# Design review of a minibinder against a Fusarium Ecp2 protein

The target was an Ecp2 effector protein domain-containing protein from Fusarium, and the sequence used may represent one domain of it. The site lay across several strands and their adjoining loops.

Target sequence: MKFTAFTAALAGITSVNAAWESIYIVNSRKGNEISSGCAYYQDNAGAWGRRPDDYVDVTHGSHRVWEGKRTACRFNSGVTFNVDINADAYEQNNNAWVGGGNNGFKQFTCHKTHNRAVTVPTLYTVDGWTVQGIYWCREYVGGKRDWIA

Starting 70-residue minibinder: VTEAEIVAMSNREFRRYNRRLLREARAAGASQAELEAIAREGLRLVRIRMAAGLPMPGPFATEEDRRDRQ

Computed backbone of the complex, before any changes:
Amino acid sequence: MKFTAFTAALAGITSVNAAWESIYIVNSRKGNEISSGCAYYQDNAGAWGRRPDDYVDVTHGSHRVWEGKRTACRFNSGVTFNVDINADAYEQNNNAWVGGGNNGFKQFTCHKTHNRAVTVPTLYTVDGWTVQGIYWCREYVGGKRDWIA
Amino acid sequence: VTEAEIVAMSNREFRRYNRRLLREARAAGASQAELEAIAREGLRLVRIRMAAGLPMPGPFATEEDRRDRQ
């Protein structure tokens, strides 16, 4: 078969830098309204400060106790992400490996986004909501764990 | 399914549509590659709805959407 690919096809091949999928485990607030949910990024690069590519609430009117439970995030794309956060994750510091997840295609490792006793950082804002990223679940790429420190 | 039809769906209909496609493909024995392609198409459709101004990626973009989830 003769190759007749366009420049666009070549650009698509070369455009992915440090790309991996990620899901953030989030608690959100707008005044007295609160929720917990999952925020999906197709490419984790530049996630902080950017609205996610997909989002789903898990609870509304309360914040979910994430630790020590399995939670299903049923995204609008139709994909379900199942996540398990360790019961002791609250006591851990930034970058600690505190859980795992699976979306039916890939495995994810989940990590704390902040040190114990520090305000949970804001992942993004939308329509008056502040969305705080508690845990970061990154795609487990190539069967290889990066040197995380 | 056309982009106009995707945009016309309610949030509930849209979520059901994407989940149905994956569920049916799994039941039919689709390969992992086929399932990934369906999931990528589902995400593309989410982006089409966002581009049309529909409030998809955020904690409760509308009261209707919150009711549909509860």

All structures and binding changes described here were computed, not measured.

At the start, the binder's helix 2 lay along the target's Asn76, Ser77 and Gly78, and helix 3 ran from target Phe105 toward Asp53. The following binder loop covered target Tyr55 and Trp129, while helix 4 reached target His60. Each design was made from, and compared with, the best one so far, called the working design.

## The Asn76 loop and Phe105

Asn18→Leu replaced a binder residue that hydrogen-bonded to the backbone of target Asn76 and rested against Ser77. The prediction was a far worse binder. No reliable binding pose emerged. Leucine is close to asparagine in size but has no polar group, so the missing hydrogen bond was the likely cause.

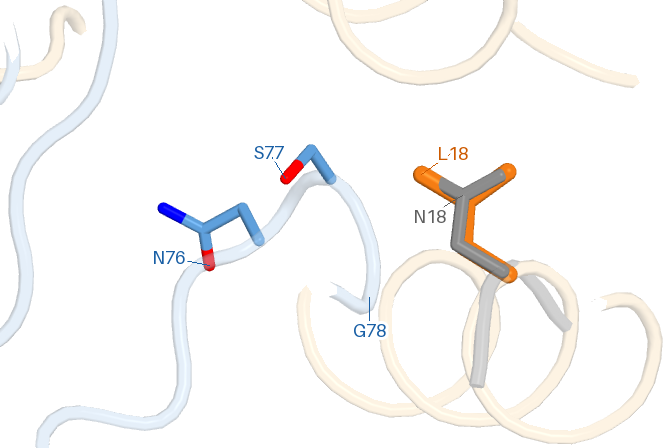
Asn18→Leu laid onto the earlier design's pose, with the old side chain gray, the new one orange, and target Asn76, Ser77 and Gly78 blue. These views use one predicted model apiece and draw its polar contacts as dashes; the text counts only contacts that most of the models share.

Asn18→Arg changed the same position, together with Ala39→Ser, where the alanine touched target Phe105. Due to these edits, the modelled interaction was severely undermined. Ser39 still met Phe105 and Arg18 still met target Ser77, but the backbone hydrogen bond was gone. Arginine was probably too long to make it, although the serine may have shared the blame.

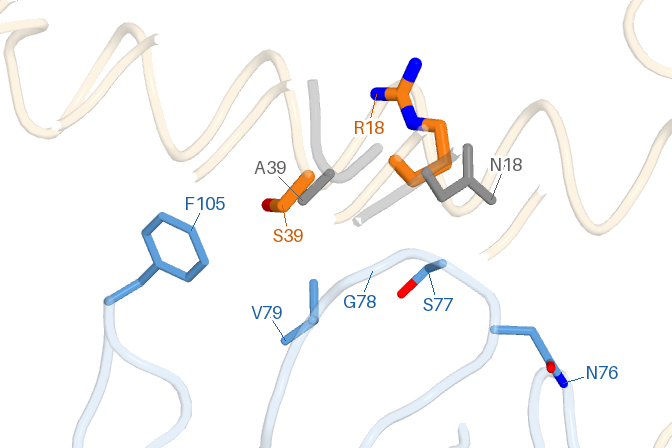
Asn18→Arg and Ala39→Ser with target Asn76, Ser77, Gly78, Val79 and Phe105.

Phe14→Tyr and Leu35→Pro altered binder residues lying against target Asn76 and Phe105, respectively. With this pair, predicted affinity fell sharply, and the binder could not be placed with confidence. Proline lacks the backbone NH that a helix needs and plausibly disrupted helix 3, but the tyrosine was never tested separately.

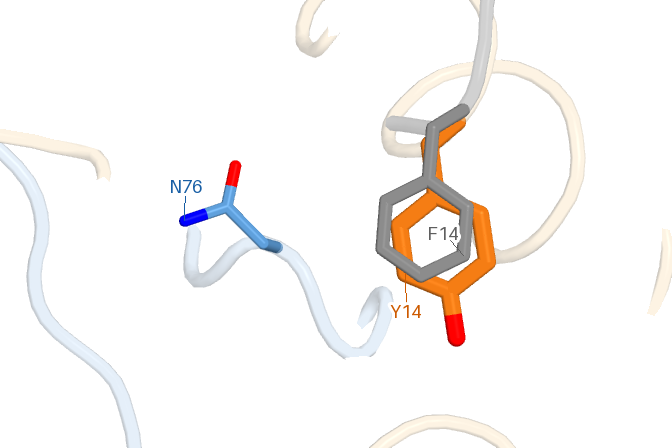
Phe14→Tyr beside target Asn76.

## Around Asp53 and Trp129

Met50→Arg came with Pro55→Ser. The binder's methionine only grazed target Pro52 and Asp53, and its proline had no lasting target contact. The variant was predicted to associate more readily than the start and became the working design. Arg50 hydrogen-bonded to the backbone of target Asp53, Ser55 brushed target Asn76, and the backbone of binder Pro57 gained a hydrogen bond to target Tyr124. Arginine supplied donors that methionine lacks, and removing a proline may have let the loop settle differently. Either could have produced the gain.

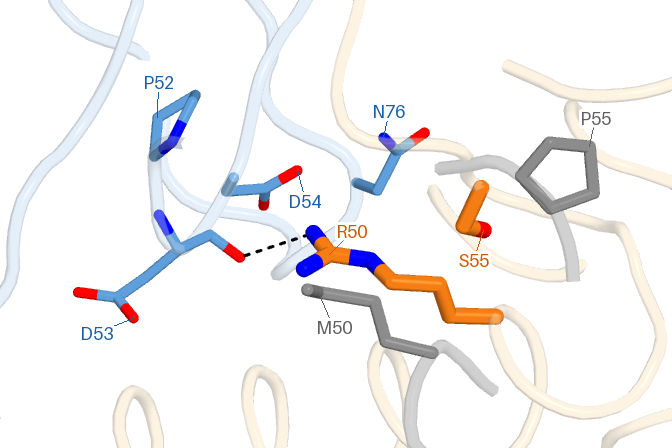
Met50→Arg and Pro55→Ser with target Pro52, Asp53, Asp54 and Asn76.

Leu43→His was combined with Pro59→Leu. Binder Leu43 had sat against target Tyr40 and Gln42, and Pro59 among target Ser28, Tyr55, Trp129 and Val131. This was computed to be a much poorer binder. His43 kept Tyr40 and hydrogen-bonded to target Ser77, while Leu59 touched target Tyr55, Tyr124 and Trp129. The binder shifted, losing the bond from its Pro57 and bringing its Arg50 near the like-charged target Arg51. One or both replacements probably fitted the original seating poorly.

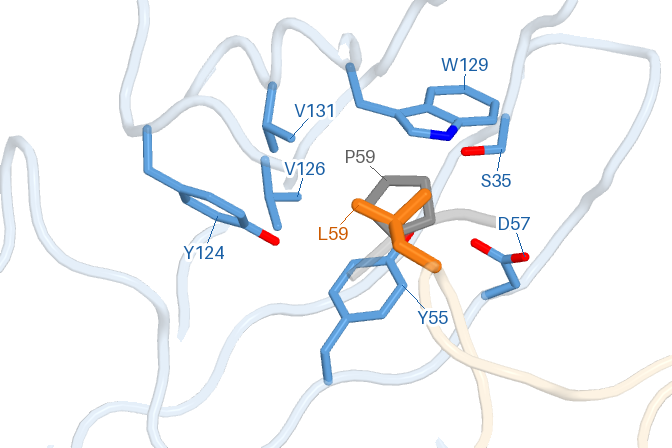
Pro59→Leu among target residues including Tyr55, Tyr124, Trp129 and Val131.

## Between Ser77 and Phe105

Ala39→Leu enlarged the small binder residue facing target Phe105. As a result, predicted affinity decreased greatly. Leu39 met target Val79 instead, and binder Glu36 also lost contact with Phe105. The leucine apparently needed more room than the helix had there.

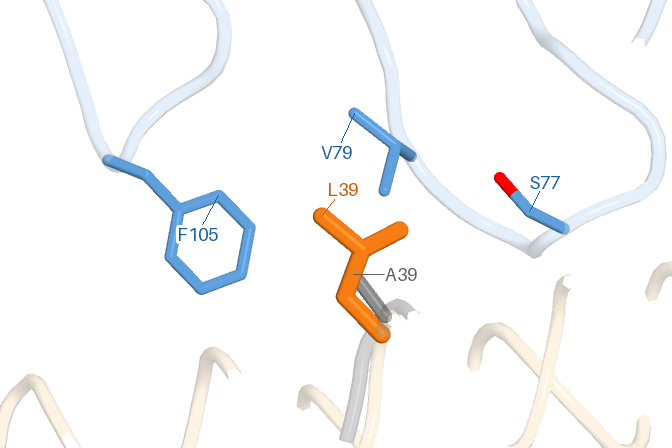
Ala39→Leu with target Ser77, Val79 and Phe105.

Ala39→Leu was also paired with Glu63→Leu, at a helix 4 position that only skimmed target His60. Due to the pair, the computed interaction was badly weakened. Leu39 again lay on target Val79, Leu63 found no consistent partner, and binder Val46 lost target Ser77. Bulk at position 39 seemed sufficient to explain the result.

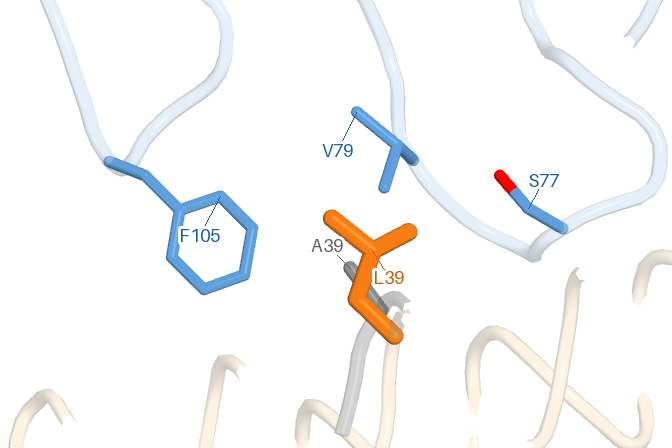
Ala39→Leu in the paired design, with target Ser77, Val79 and Phe105.

Asn18→Ser shortened the binder residue bonded to target Asn76, while Ala37→Trp changed one with no regular target contact. With these edits, predicted affinity fell. Ser18 hydrogen-bonded to the backbones of target Asn76 and Gly78, and Trp37 stayed off the interface. However, the binder moved, its Pro57 lost the bond to target Tyr124, and its Arg50 approached target Arg51. The shorter serine may have bonded at the expense of the overall fit, though an effect of the tryptophan could not be excluded.

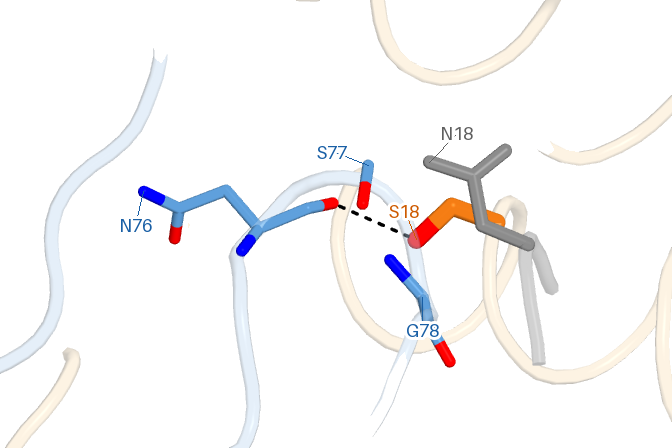
Asn18→Ser with target Asn76, Ser77 and Gly78.

Gln32→Phe replaced a binder glutamine that by then made only glancing contact with target Phe105. As a result, predicted affinity increased, and the edit joined Arg50 and Ser55 in the working design. Phe32 lay against Phe105, probably burying more nonpolar surface than glutamine could. Farther away, binder Phe60 gained contact with target Asp57, including a hydrogen bond from its own backbone.

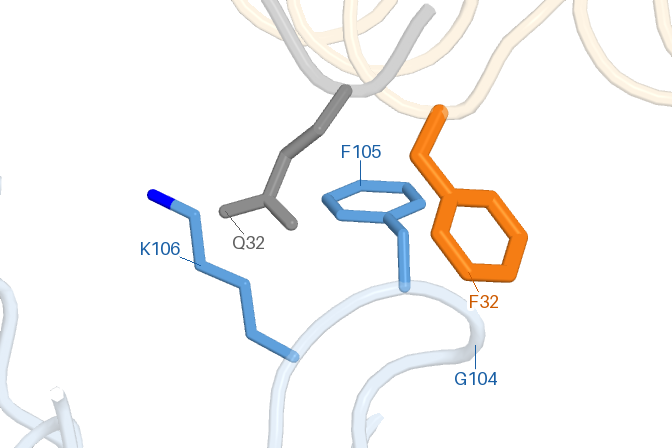
Gln32→Phe with target Gly104, Phe105 and Lys106.

Asn18→His put a ring in place of the binder amide that met target Asn76 and Ser77. This variant was expected to associate far less readily than the working design, and it yielded no trustworthy pose. Histidine can form hydrogen bonds, which suggested that the position depended on asparagine's reach and shape as well as its polarity.

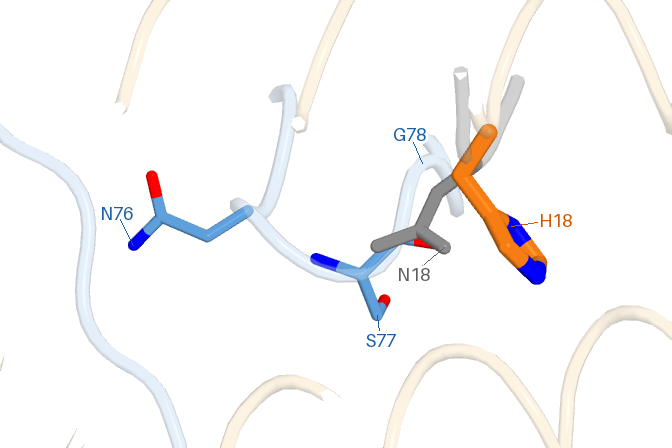
Asn18→His with target Asn76, Ser77 and Gly78.

## Helix 3 and the His60 edge

Phe32→Met and Arg66→Asp changed the binder's contacts with target Phe105 and His60, respectively. The prediction was a worse binder. Met32 still touched Phe105, but Asp66 left the interface, and binder Arg47 lost its salt bridge to target Asp53. The missing ring, the shorter and oppositely charged residue at 66, or both could have been responsible.

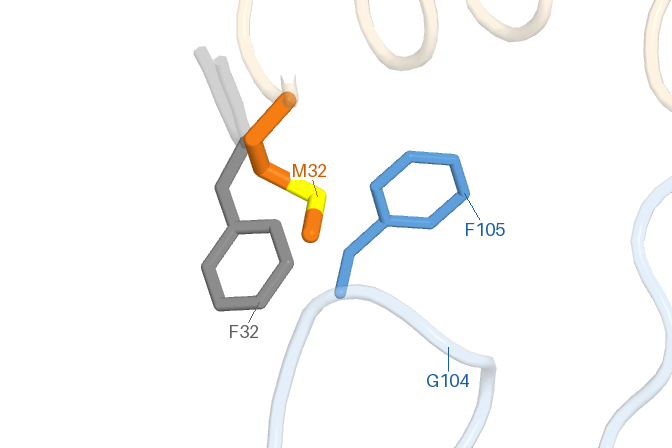
Phe32→Met beside target Gly104 and Phe105.

Ile38→Thr altered a binder residue with no persistent target contact. Due to this edit, the predicted interaction was greatly undermined. Thr38 also stayed out of contact, yet the pose moved. The contacts did not explain the loss, though isoleucine may have supported the binder's own fold.

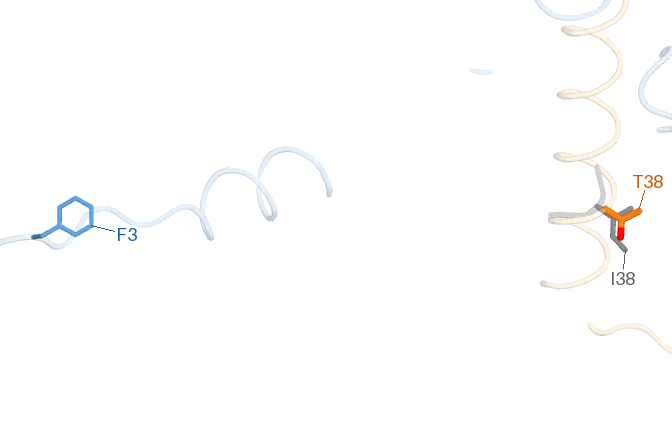
Ile38→Thr shown with target Phe3.

Leu45→Ile, at a binder position off the interface, accompanied Arg66→Ala, which trimmed the side chain resting on target His60. With both, modelled affinity fell steeply. Ile45 remained clear of the target and Ala66 still touched His60, while binder Leu22 lost target Val79. These modest changes hardly accounted for the drop. The lost charge or isoleucine's weaker preference for helices may have contributed.

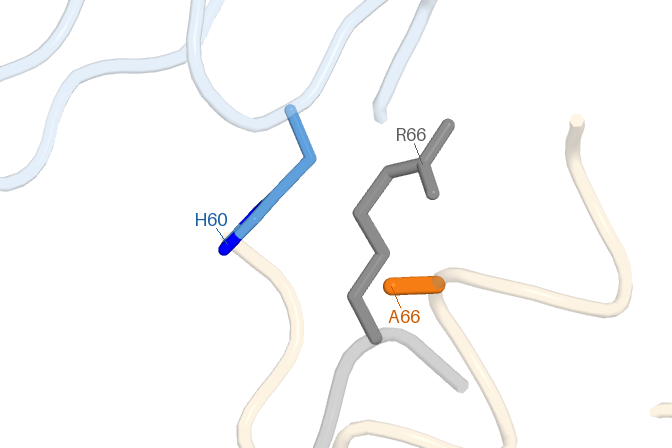
Arg66→Ala beside target His60.

Leu35→Phe changed a binder residue touching target Phe105, and Leu45→Tyr one that lay away from the target. As a result, computed affinity increased, and both edits entered the working design. Phe35 reached target Trp147 as well as Phe105, whereas Tyr45 made no stable contact. Binder Arg26 also met Trp147 and hydrogen-bonded to the backbone of target Ile148, and Phe32 gained target Arg145, although the salt bridge from binder Arg47 to target Asp53 was lost. The new ring at 35 plausibly helped engage the target's C-terminal tail, but neither edit was tested alone.

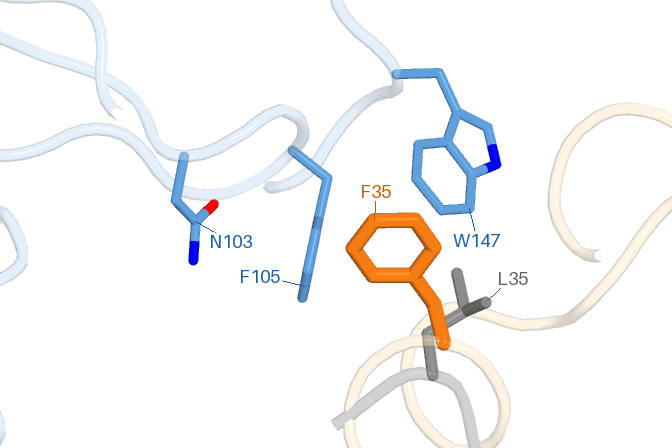
Leu35→Phe with target Asn103, Phe105 and Trp147.

Phe32→Arg was paired with Leu43→Pro. Binder Phe32 had touched target Phe105, Arg145, Asp146 and Trp147, and Leu43 had touched target Tyr40, Gln42, Asp53 and Asp54. The variant was predicted to associate much less readily than the working design, and no dependable pose was found. Proline probably distorted helix 3, and arginine may have been a poor neighbour for target Arg145.

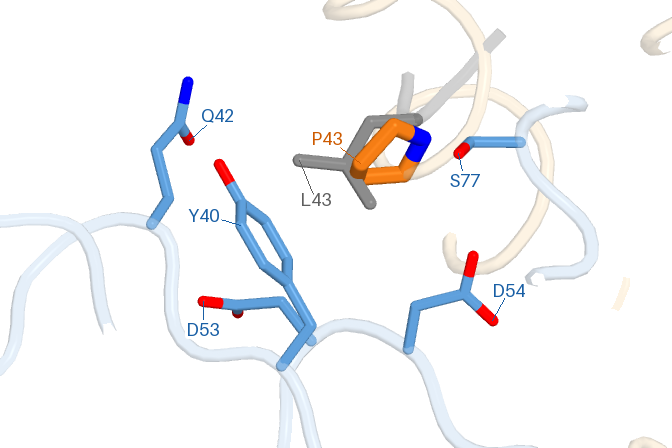
Leu43→Pro laid onto the earlier design's pose, with target Tyr40, Gln42, Asp53, Asp54 and Ser77.

Phe32→Tyr added a hydroxyl to the binder ring between target Phe105 and the tail, while Arg66→Leu replaced a residue that formed a salt bridge with target Glu33 and a hydrogen bond with His60. This was modelled as a far weaker binder. Tyr32 retained only target Phe105 and Arg145, and Leu66 touched His60 without either polar bond. The pose changed, separating binder Leu43 from target Asp54 and binder Phe60 from target Asp57, and breaking the bond from Pro57 to target Tyr124. A poorly accommodated hydroxyl and the lost arginine bonds were both plausible causes.

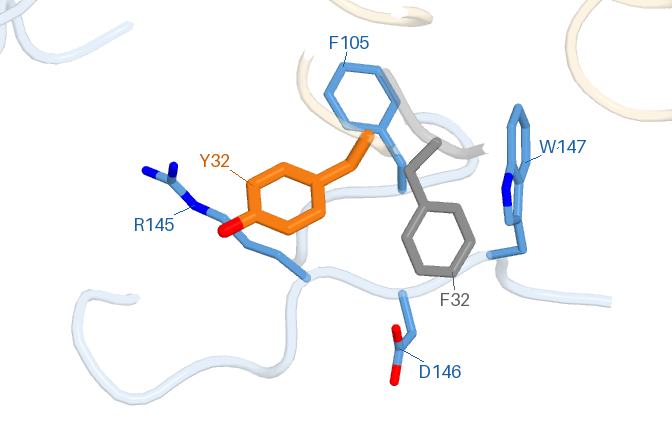
Phe32→Tyr with target Phe105, Arg145, Asp146 and Trp147.

## The whole interface

The best design overall carried Gln32→Phe, Leu35→Phe, Leu45→Tyr, Met50→Arg and Pro55→Ser. It was predicted to bind far better than the start, with a confidently modelled interface.

Final sequence: VTEAEIVAMSNREFRRYNRRLLREARAAGASFAEFEAIAREGLRYVRIRRAAGLSMPGPFATEEDRRDRQ

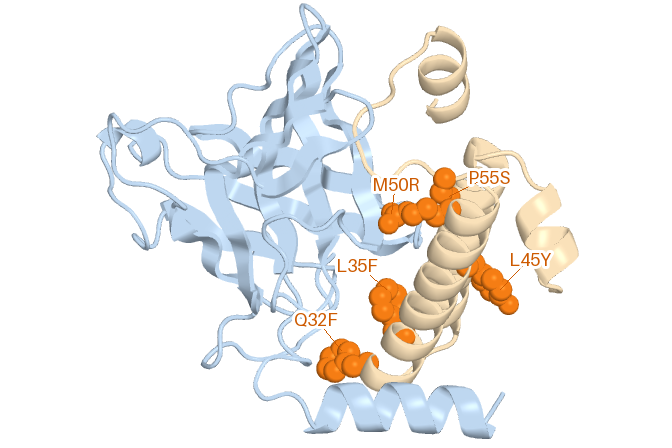
The final complex, with the target pale blue, the binder pale orange, and side chains that differ from the start as orange spheres.

The predictions favored asparagine at binder position 18, bonded to the backbone of target Asn76, and phenylalanines at 32 and 35 against target Phe105 and Trp147. Single edits supported the choices at 18 and 32. On the weaker evidence of paired edits, they also favored binder Leu43 against target Tyr40, Arg50 bonded to the target backbone at Pro52 and Asp53, Pro59 against target Tyr55 and Trp129, and Arg66 reaching target Glu33 and His60. The separate value of binder Tyr45 and Ser55 remained unknown.

The predictions argued against replacing binder Asn18, adding bulk at Ala39, or putting a small polar residue at Ile38, even though it lay off the interface. Designs with proline in helix 3 also fared poorly, as did those whose shifted pose broke the hydrogen bond between binder Pro57 and target Tyr124.